The surface this binder covers on its target, an SRPBCC family protein from Catellatospora, is largely hydrophobic. Strands contribute a cluster of aromatic side chains, a helix presents proline, methionine and phenylalanine, and neighboring loops offer backbone groups for hydrogen bonding. The binder is a helical minibinder of 70 residues. All structures and effects described here come from computation, not from experiment.

Target sequence: MAVAHLAHSWHVDSAPETVFAHLTAPENYIGLSPLIVAVRDVRPGTGERGEPVTDYVAVERFRFLKVLHWDNLIRVRMRVVAPGTALRQSVVSPGGVRLEWTVRLTPDGAGATIDDQMEITMAAPMRGFVTGQARSVQLHRAAELTRRMAR

Starting binder sequence: SPLDRFSPEEQRLYRRIARLGMRLAEAFLEHLGEDPSPERLRGAAWFFGRLLFYQETGDSERFYEFSEAQ

In silico complex, binder last:
């Protein structure tokens, strides 16, 4: 197994609580993560330490050529690490990719600085491809969130 | 032989899945408009091969075990 770490930090024009509220609603990941076309089976709950937890299934759509697509169902557990400031999402894909995604929000004037950290576990032969796709997703997500938060 | 734990039928399935995984990897990267390195193409082929094997068998780990035995 291989492990990769990816980090990105940037500014958005909305306060941390606005960003946090957006990122804790699973349906808002549709189009934010570029492959996510649907969210299903949203189940709110409580973690072992009393923290809010939300489990959901994201539908990842891979497109091939002009007319072909394939939907991959990924399971996500979202944990509130610090209310209004930090969340962590544990993601499991059927192909054996596991991802721990942590977002931390810091006040930055009237807006926020967002720290996006990903830890990815996968079979070694897939490392280059999976890491490249994950970085592309990370950067797309940052750009789209920035657009949404400027409104 | 490391392959003795796999039936001839499993070996044929694996080879078909590996070949199709490569075709899907090529199509996926072409859809993204990429001219990928050989390493990136191989990684994509492994990724799609594992997903296809899971779809065929319900088992994502067996394809990895088979690939490691090669």
């Amino acid at each position: 197994m291989a492990v990769a770490h990816l980090a990105h930090s940037w500014h958005v024009d909305s306060a941390p609580e606005t960003v946090f509220a957006h990122l804790t609603a699973p349906e808002n990941y549709i189009g934010l993560s570029p492959l996510i076309v649907a969210v299903r089976d949203v189940r709110p709950g409580t973690g072992e330490r009393g923290e809010p937890v939300t489990d959901y299934v994201a539908v990842e759509r891979f497109r091939f050529l002009k007319v072909l697509h394939w939907d991959n169902l990924i399971r996500v557990r979202m944990r509130v690490v610090a209310p209004g400031t930090a969340l962590r999402q544990s993601v499991v894909s059927p192909g054996g990719v596991r991802l721990e995604w942590t977002v931390r929000l810091t006040p930055d004037g009237a807006g926020a600085t967002i720290d996006d950290q990903m830890e990815i576990t996968m079979a070694a032969p897939m490392r280059g491809f999976v890491t490249g796709q994950a970085r592309s997703v990370q950067l797309h997500r940052a750009a789209e969130l920035t657009r949404r938060m400027a409104r | 032989s490391p392959l003795d734990r796999f039936s001839p039928e499993e070996q044929r399935l694996y080879r078909r899945i590996a070949r199709l995984g490569m075709r899907l990897a090529e199509a996926f990267l072409e859809h993204l408009g990429e001219d990928p390195s050989p390493e990136r193409l191989r990684g994509a082929a492994w990724f799609f091969g594992r997903l296809l094997f899971y779809q065929e068998t319900g088992d994502s780990e067996r394809f990895y075990e088979f690939s490691e035995a090669q």

In the starting design, binder helix 1 lays L24, A27 and F28 around target F64. Helix 2 runs across the site, with A44 against target F129, F47 and F48 among the target's aromatic rings, and L51, L52 and Q55 at target W70. Helix 3 reaches target A123 through Y64. Every substitution is in the binder, and each round is built on and compared with the running best, initially this design.

Round 1 makes E68->Q in helix 3, and predicted binding is essentially unchanged. The glutamate has no lasting contact with the target, and the glutamine only grazes target P125. Removing a negative charge at this fringe position shows no clear benefit here, so the starting design remains the running best.

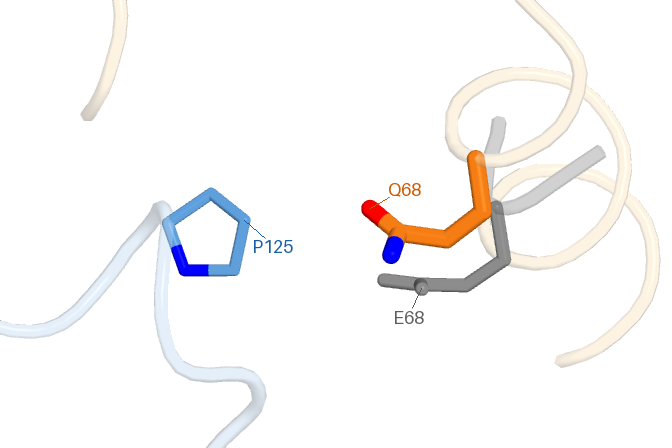
E68->Q near target P125, with the old side chain in gray, the new one in orange and the target in blue. Only one of the repeated predictions is pictured each time, with dashes for its possible hydrogen bonds; only those that persist from model to model count as bonds in the text.

Round 2 tries Y54->H in helix 2, which is expected to leave affinity about where it is. Histidine rests against target P94 just as tyrosine does. Flat rings often sit well against proline, and either ring seems able to fill that role. Y54 is retained.

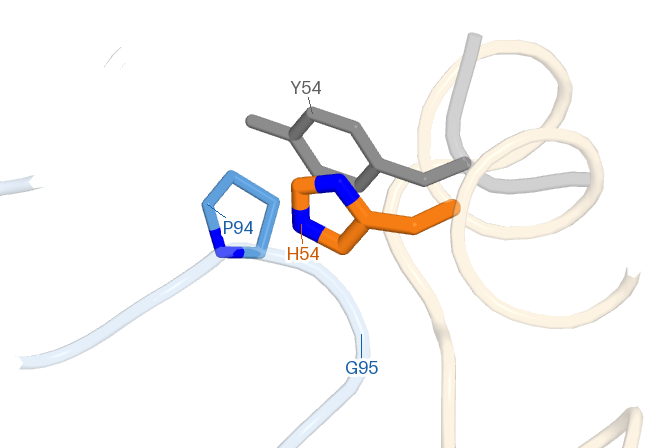
Y54->H beside target P94 and G95.

In round 3, W46->L in helix 2 is predicted to improve binding. Tryptophan lies against target P125, whereas leucine touches both P125 and its neighbor M126. The smaller, branched side chain may follow this part of the target helix more closely than a broad, rigid indole can. L46 becomes part of the running best.

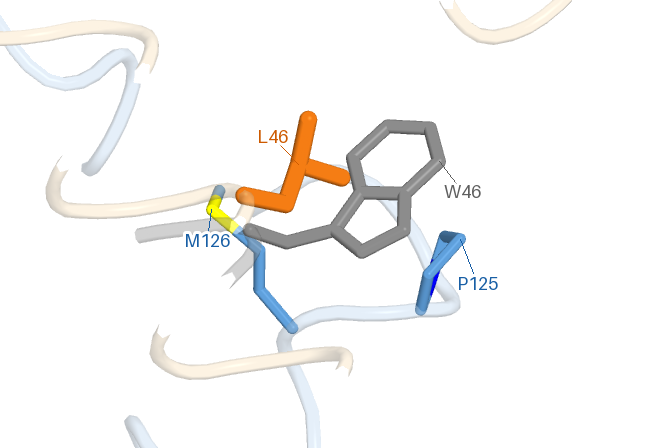
W46->L with target P125 and M126.

Round 4 combines A44->M + F47->M in helix 2, and the variant is far less likely to bind, by the model. Beforehand, A44 sits against target F129, and F47 reaches target F62, V97, M126 and F129. The variant cannot be placed reliably on the target, so its contacts are unknown. Crowding where the alanine sat is a plausible cause, but the paired change cannot separate this from the replacement of the aromatic ring. Neither substitution is kept.

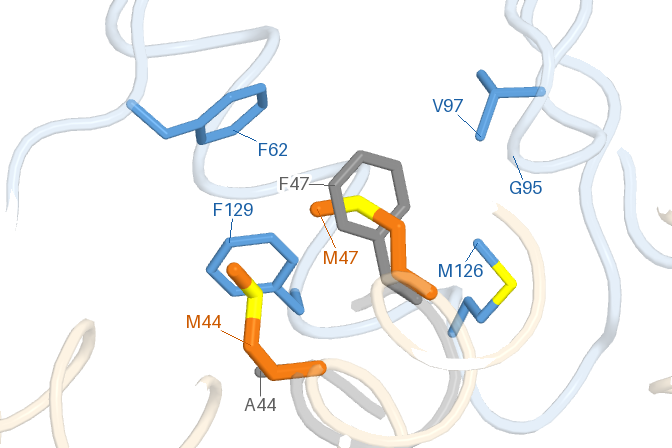
A44->M + F47->M with target F62, V97, M126 and F129.

Round 5 introduces L51->Y in helix 2, which is expected to reduce affinity sharply. Leucine fits between target W70 and N72 on one side and the target loop at P94 and G95 on the other. Tyrosine keeps most of these neighbors and adds a hydrogen bond to the backbone of target D71, but loses G95. Farther away, the bond that binder H31 makes to the backbone of target L65 in the running best disappears. The larger ring may shift the binder at a cost the new bond cannot repay. L51 stays.

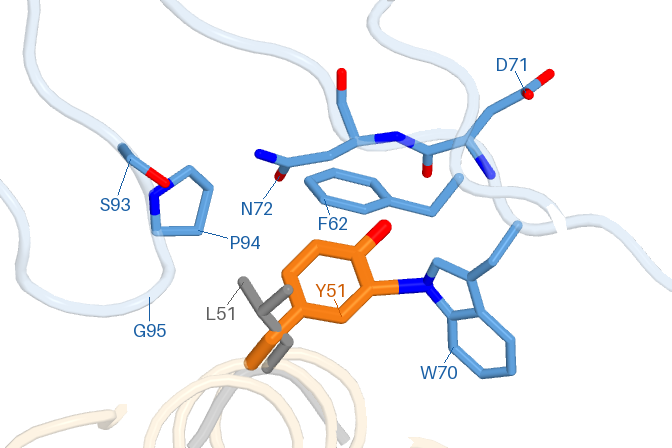
L51->Y among target W70, D71, N72, P94 and G95.

Round 6 pairs L46->Y + L52->Y in helix 2, and the result is expected to be a weaker binder. Y46 still meets target P125 and M126 and extends to A123, while Y52 touches target W70 as leucine does. Binder R40 gains a hydrogen bond to target Q133, and binder L29 loses its contact with target F129. The added bulk may disturb the fit, though neither tyrosine can be blamed individually. Both leucines remain.

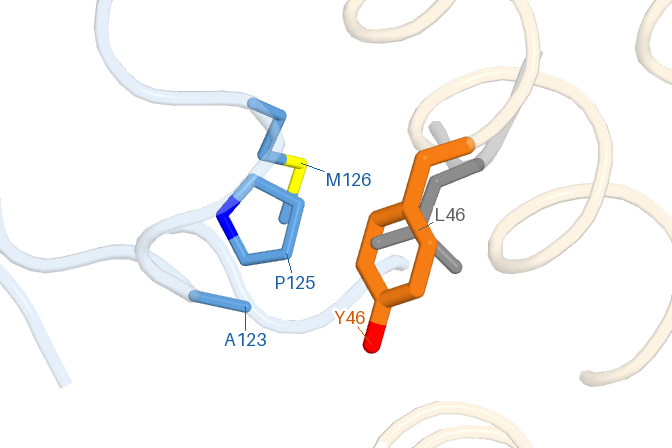
L46->Y with target A123, P125 and M126.

In round 7, F48->I in helix 2 is predicted to impair binding severely. Phenylalanine reaches into the aromatic cluster of target F62, F64 and W70, of which isoleucine retains only F64. Helix 1 is affected too, as binder L24 loses target W70 and binder H31 loses its bond to the L65 backbone. Isoleucine is hydrophobic but shorter and branched near the backbone, so it probably lacks the reach and flat face that suit this cluster. F48 is kept.

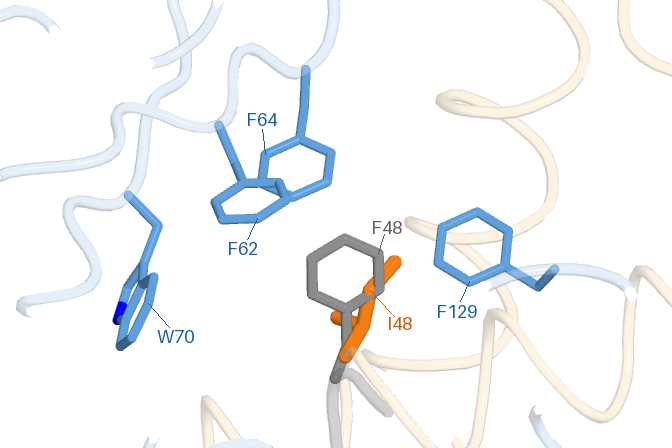
F48->I facing target F62, F64, W70 and F129.

Round 8 makes E68->Q again, now in a design carrying L46, and it is computed to be favorable. Neither glutamate nor glutamine holds a stable contact with the target, so the contacts do not explain the gain. Since the same substitution is neutral in round 1, its value may depend on the surrounding sequence. Q68 joins L46 in the running best.

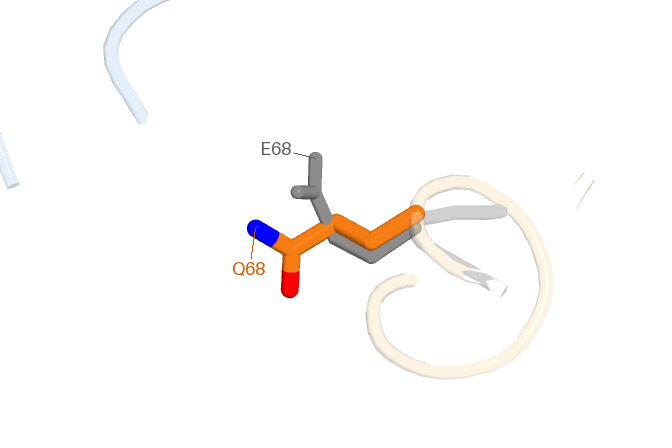
E68->Q, with no target residue near enough to be drawn.

Round 9 brings H31->D + F53->A, in helices 1 and 2, and together they are expected to enhance affinity. Histidine leans on target R63 and hydrogen bonds to the backbone of target L65; aspartate gives up the former contact and preserves the bond. Its negative charge may suit a region containing target R63 and K66, although no salt bridge appears. Binder position 53 does not consistently touch the target as either phenylalanine or alanine. The credit cannot be divided, and both substitutions are carried forward.

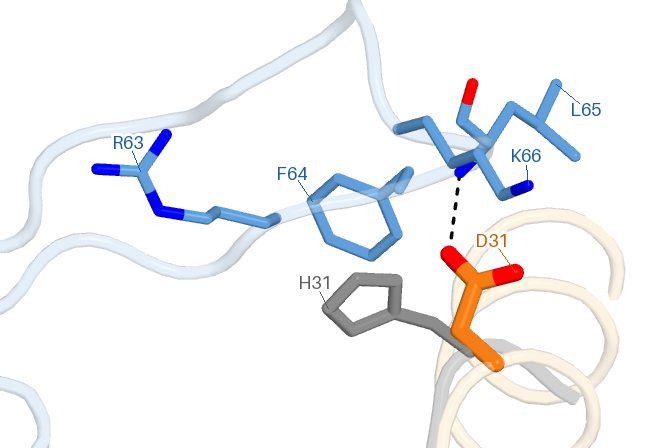
H31->D alongside target R63, F64, L65 and K66.

In round 10, G43->M in helix 2 is computed to be strongly unfavorable. Glycine just skims target P125, M126 and F129, while methionine presses against P125, M126 and G128. Contacts fall away elsewhere: binder L29 and F48, which both touch target F129 in the running best, lose it, and binder F47 loses target V97. A long side chain here probably props the binder away from the target helix. The substitution is dropped.

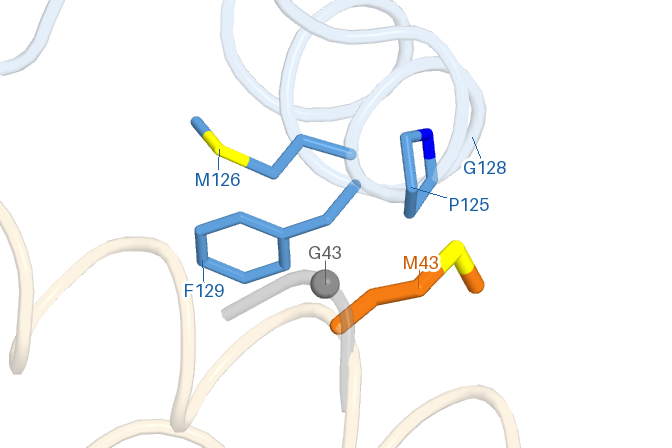
G43->M with target P125, M126, G128 and F129.

Round 11 tries G43->S, with little change in expected affinity. Serine contacts target M126 and F129 and hydrogen bonds to the target backbone at P125, M126 and F129. Binder R40 gains a bond to the backbone of target G128, and binder F47 trades target M126 for V130. However, binder L51 loses target G95, and binder S60 loses a bond to the backbone of target P94. A small side chain appears to fit, with gains and losses roughly cancelling. G43 remains.

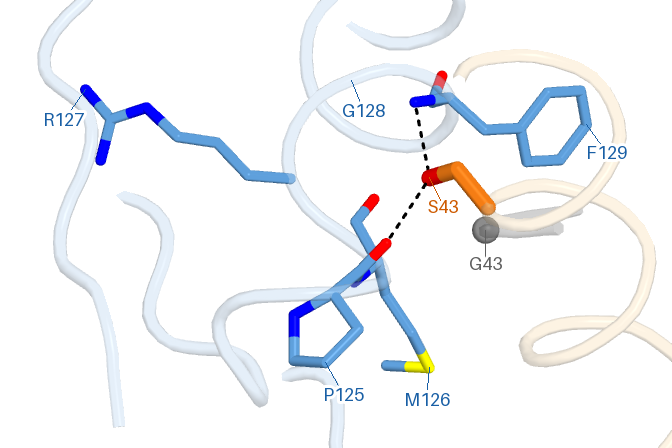
G43->S beside the target stretch from P125 to F129.

Round 12 makes A44->Y in helix 2, and this design is expected to be a much weaker binder. Alanine's methyl group lies directly against target F129, and with tyrosine there is no trustworthy bound arrangement to inspect. The likely reason is lack of room, which would also fit round 4, where the same alanine is enlarged. A44 is retained.

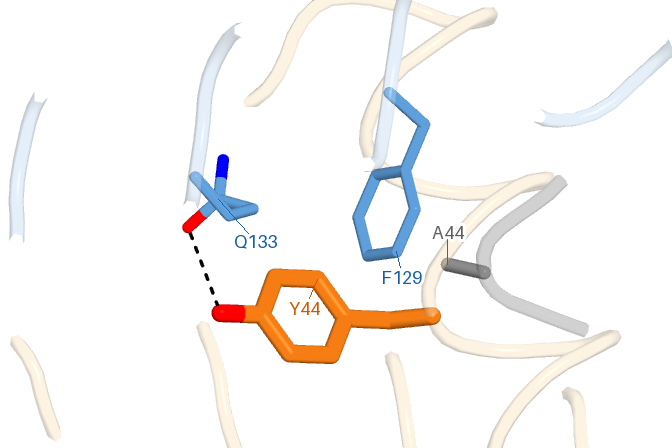
A44->Y with target F129 and Q133.

With A27->F + L32->N in helix 1, round 13 gives a design about as likely to bind as the running best, by the model. F27 touches target F64 and L65, the same partners as alanine, and N32 only brushes target Q133, as leucine does. There seems to be room for a ring at binder position 27, but it finds no new partner. The pair is not carried forward.

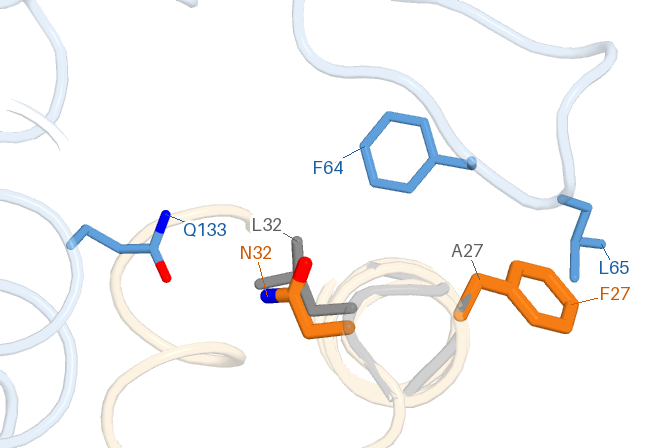
A27->F + L32->N with target F64, L65 and Q133.

In round 14, Y54->F is computed to be roughly neutral. The ring still lies against target P94 without its hydroxyl group. Together with the histidine of round 2, this suggests that the proline accepts a range of flat side chains and has no particular need for the hydroxyl. The running best keeps tyrosine.

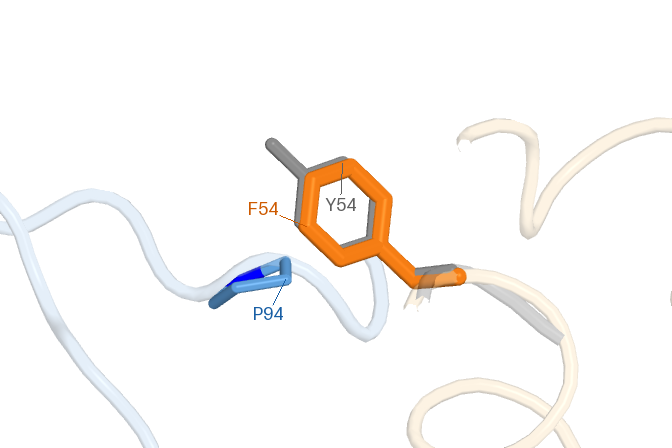
Y54->F next to target P94.

Round 15 tests S60->T in helix 3, and predicted binding holds about level. Serine hydrogen bonds to the backbone of target P94, whereas threonine makes only glancing contact with P94 and G95. That bond appears to contribute little, consistent with its loss in round 11. S60 stays.

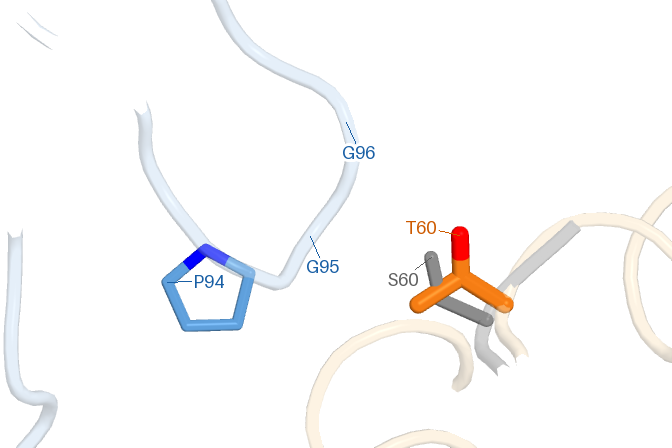
S60->T near target P94, G95 and G96.

Round 16 combines L51->N + Y54->H, which is expected neither to enhance nor to reduce affinity appreciably. Asparagine stays against target W70, loses P94, and forms hydrogen bonds to target N72 and the G95 backbone. H54 maintains the ring contact with target P94. Elsewhere, binder Q55 gains a bond to the backbone of target D71, and binder F47 loses target M126. Asparagine is close to leucine in size and may compensate for lost packing with polar bonds, which points to bulk as the problem in round 5. The running best is unchanged.

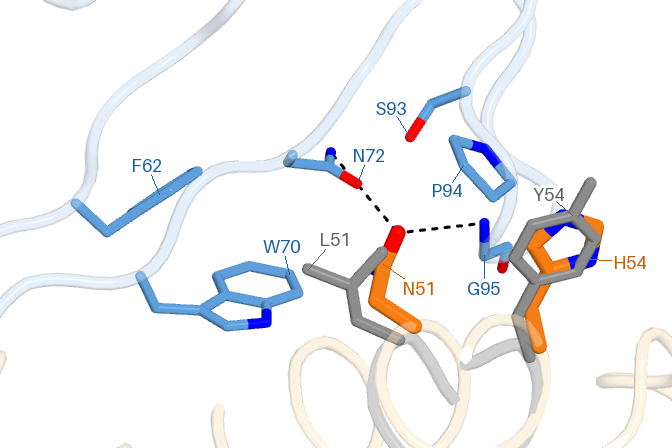
L51->N + Y54->H with target W70, N72, P94 and G95.

Round 17 makes F47->G, and the design is predicted to bind about as well as before. Phenylalanine spans target F62, V97, M126 and F129, while glycine scarcely reaches M126. The contacts do not explain why so much packing can be lost without a clear penalty. The result cautions against judging importance from contacts alone, and it adds to the suspicion that A44->M drives the loss in round 4. F47 is kept.

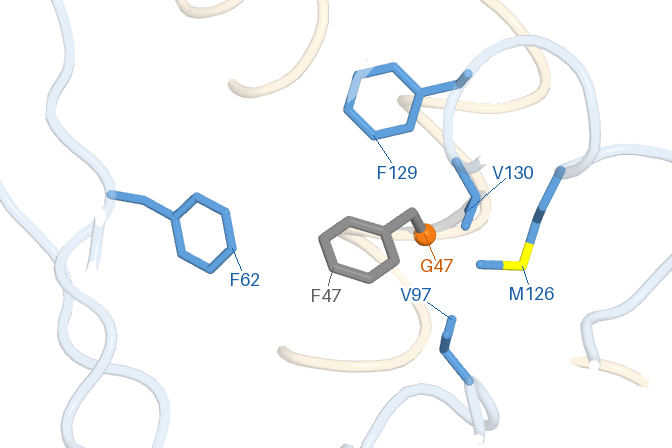
F47->G with target F62, V97, M126, F129 and V130.

The best design overall is that of round 9, carrying H31->D + W46->L + F53->A + E68->Q relative to the start. It is expected to be a much stronger binder than the starting design, and its interface is predicted with confidence.

Final binder sequence: SPLDRFSPEEQRLYRRIARLGMRLAEAFLEDLGEDPSPERLRGAALFFGRLLAYQETGDSERFYEFSQAQ

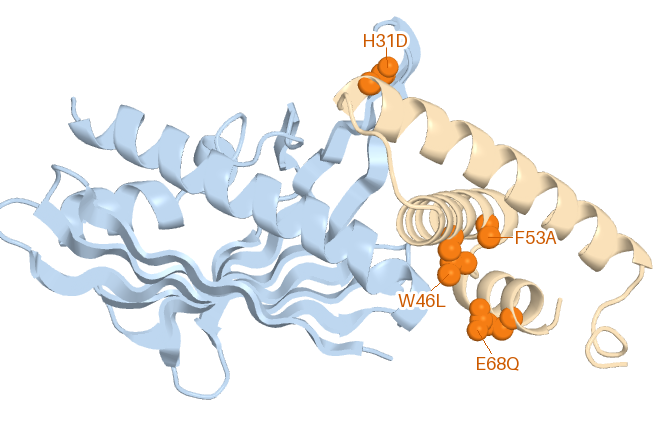
The whole final complex, with the target in pale blue, the binder in pale orange and the side chains that differ from the start as orange spheres.

For this target, the predictions favor a closely fitted, mostly hydrophobic helix 2. They favor phenylalanine at binder position 48 against target F62 and F64, and leucine over tryptophan at 46 against target P125 and M126. Binder positions facing the target helix near F129 do best when small: glycine or serine at 43, and alanine at 44. Position 51 suits a medium-sized side chain between target W70 and the P94 loop, either leucine or, as tested alongside H54, asparagine.

Binder L24, F28, L29 and R50 add modelled contacts but are untested. D31 with A53 is favored as a pair, and Q68 in the presence of L46. Binder positions 27, 32, 54 and 60 appear tolerant of the changes tried, and even 47 accepts glycine. The predictions argue most strongly against bulky side chains at 43, 44 and 51 and against exchanging the ring at 48 for isoleucine. Where those variants can be placed on the target, contacts are also lost elsewhere, so a new local contact has to be weighed against the fit of the whole binder.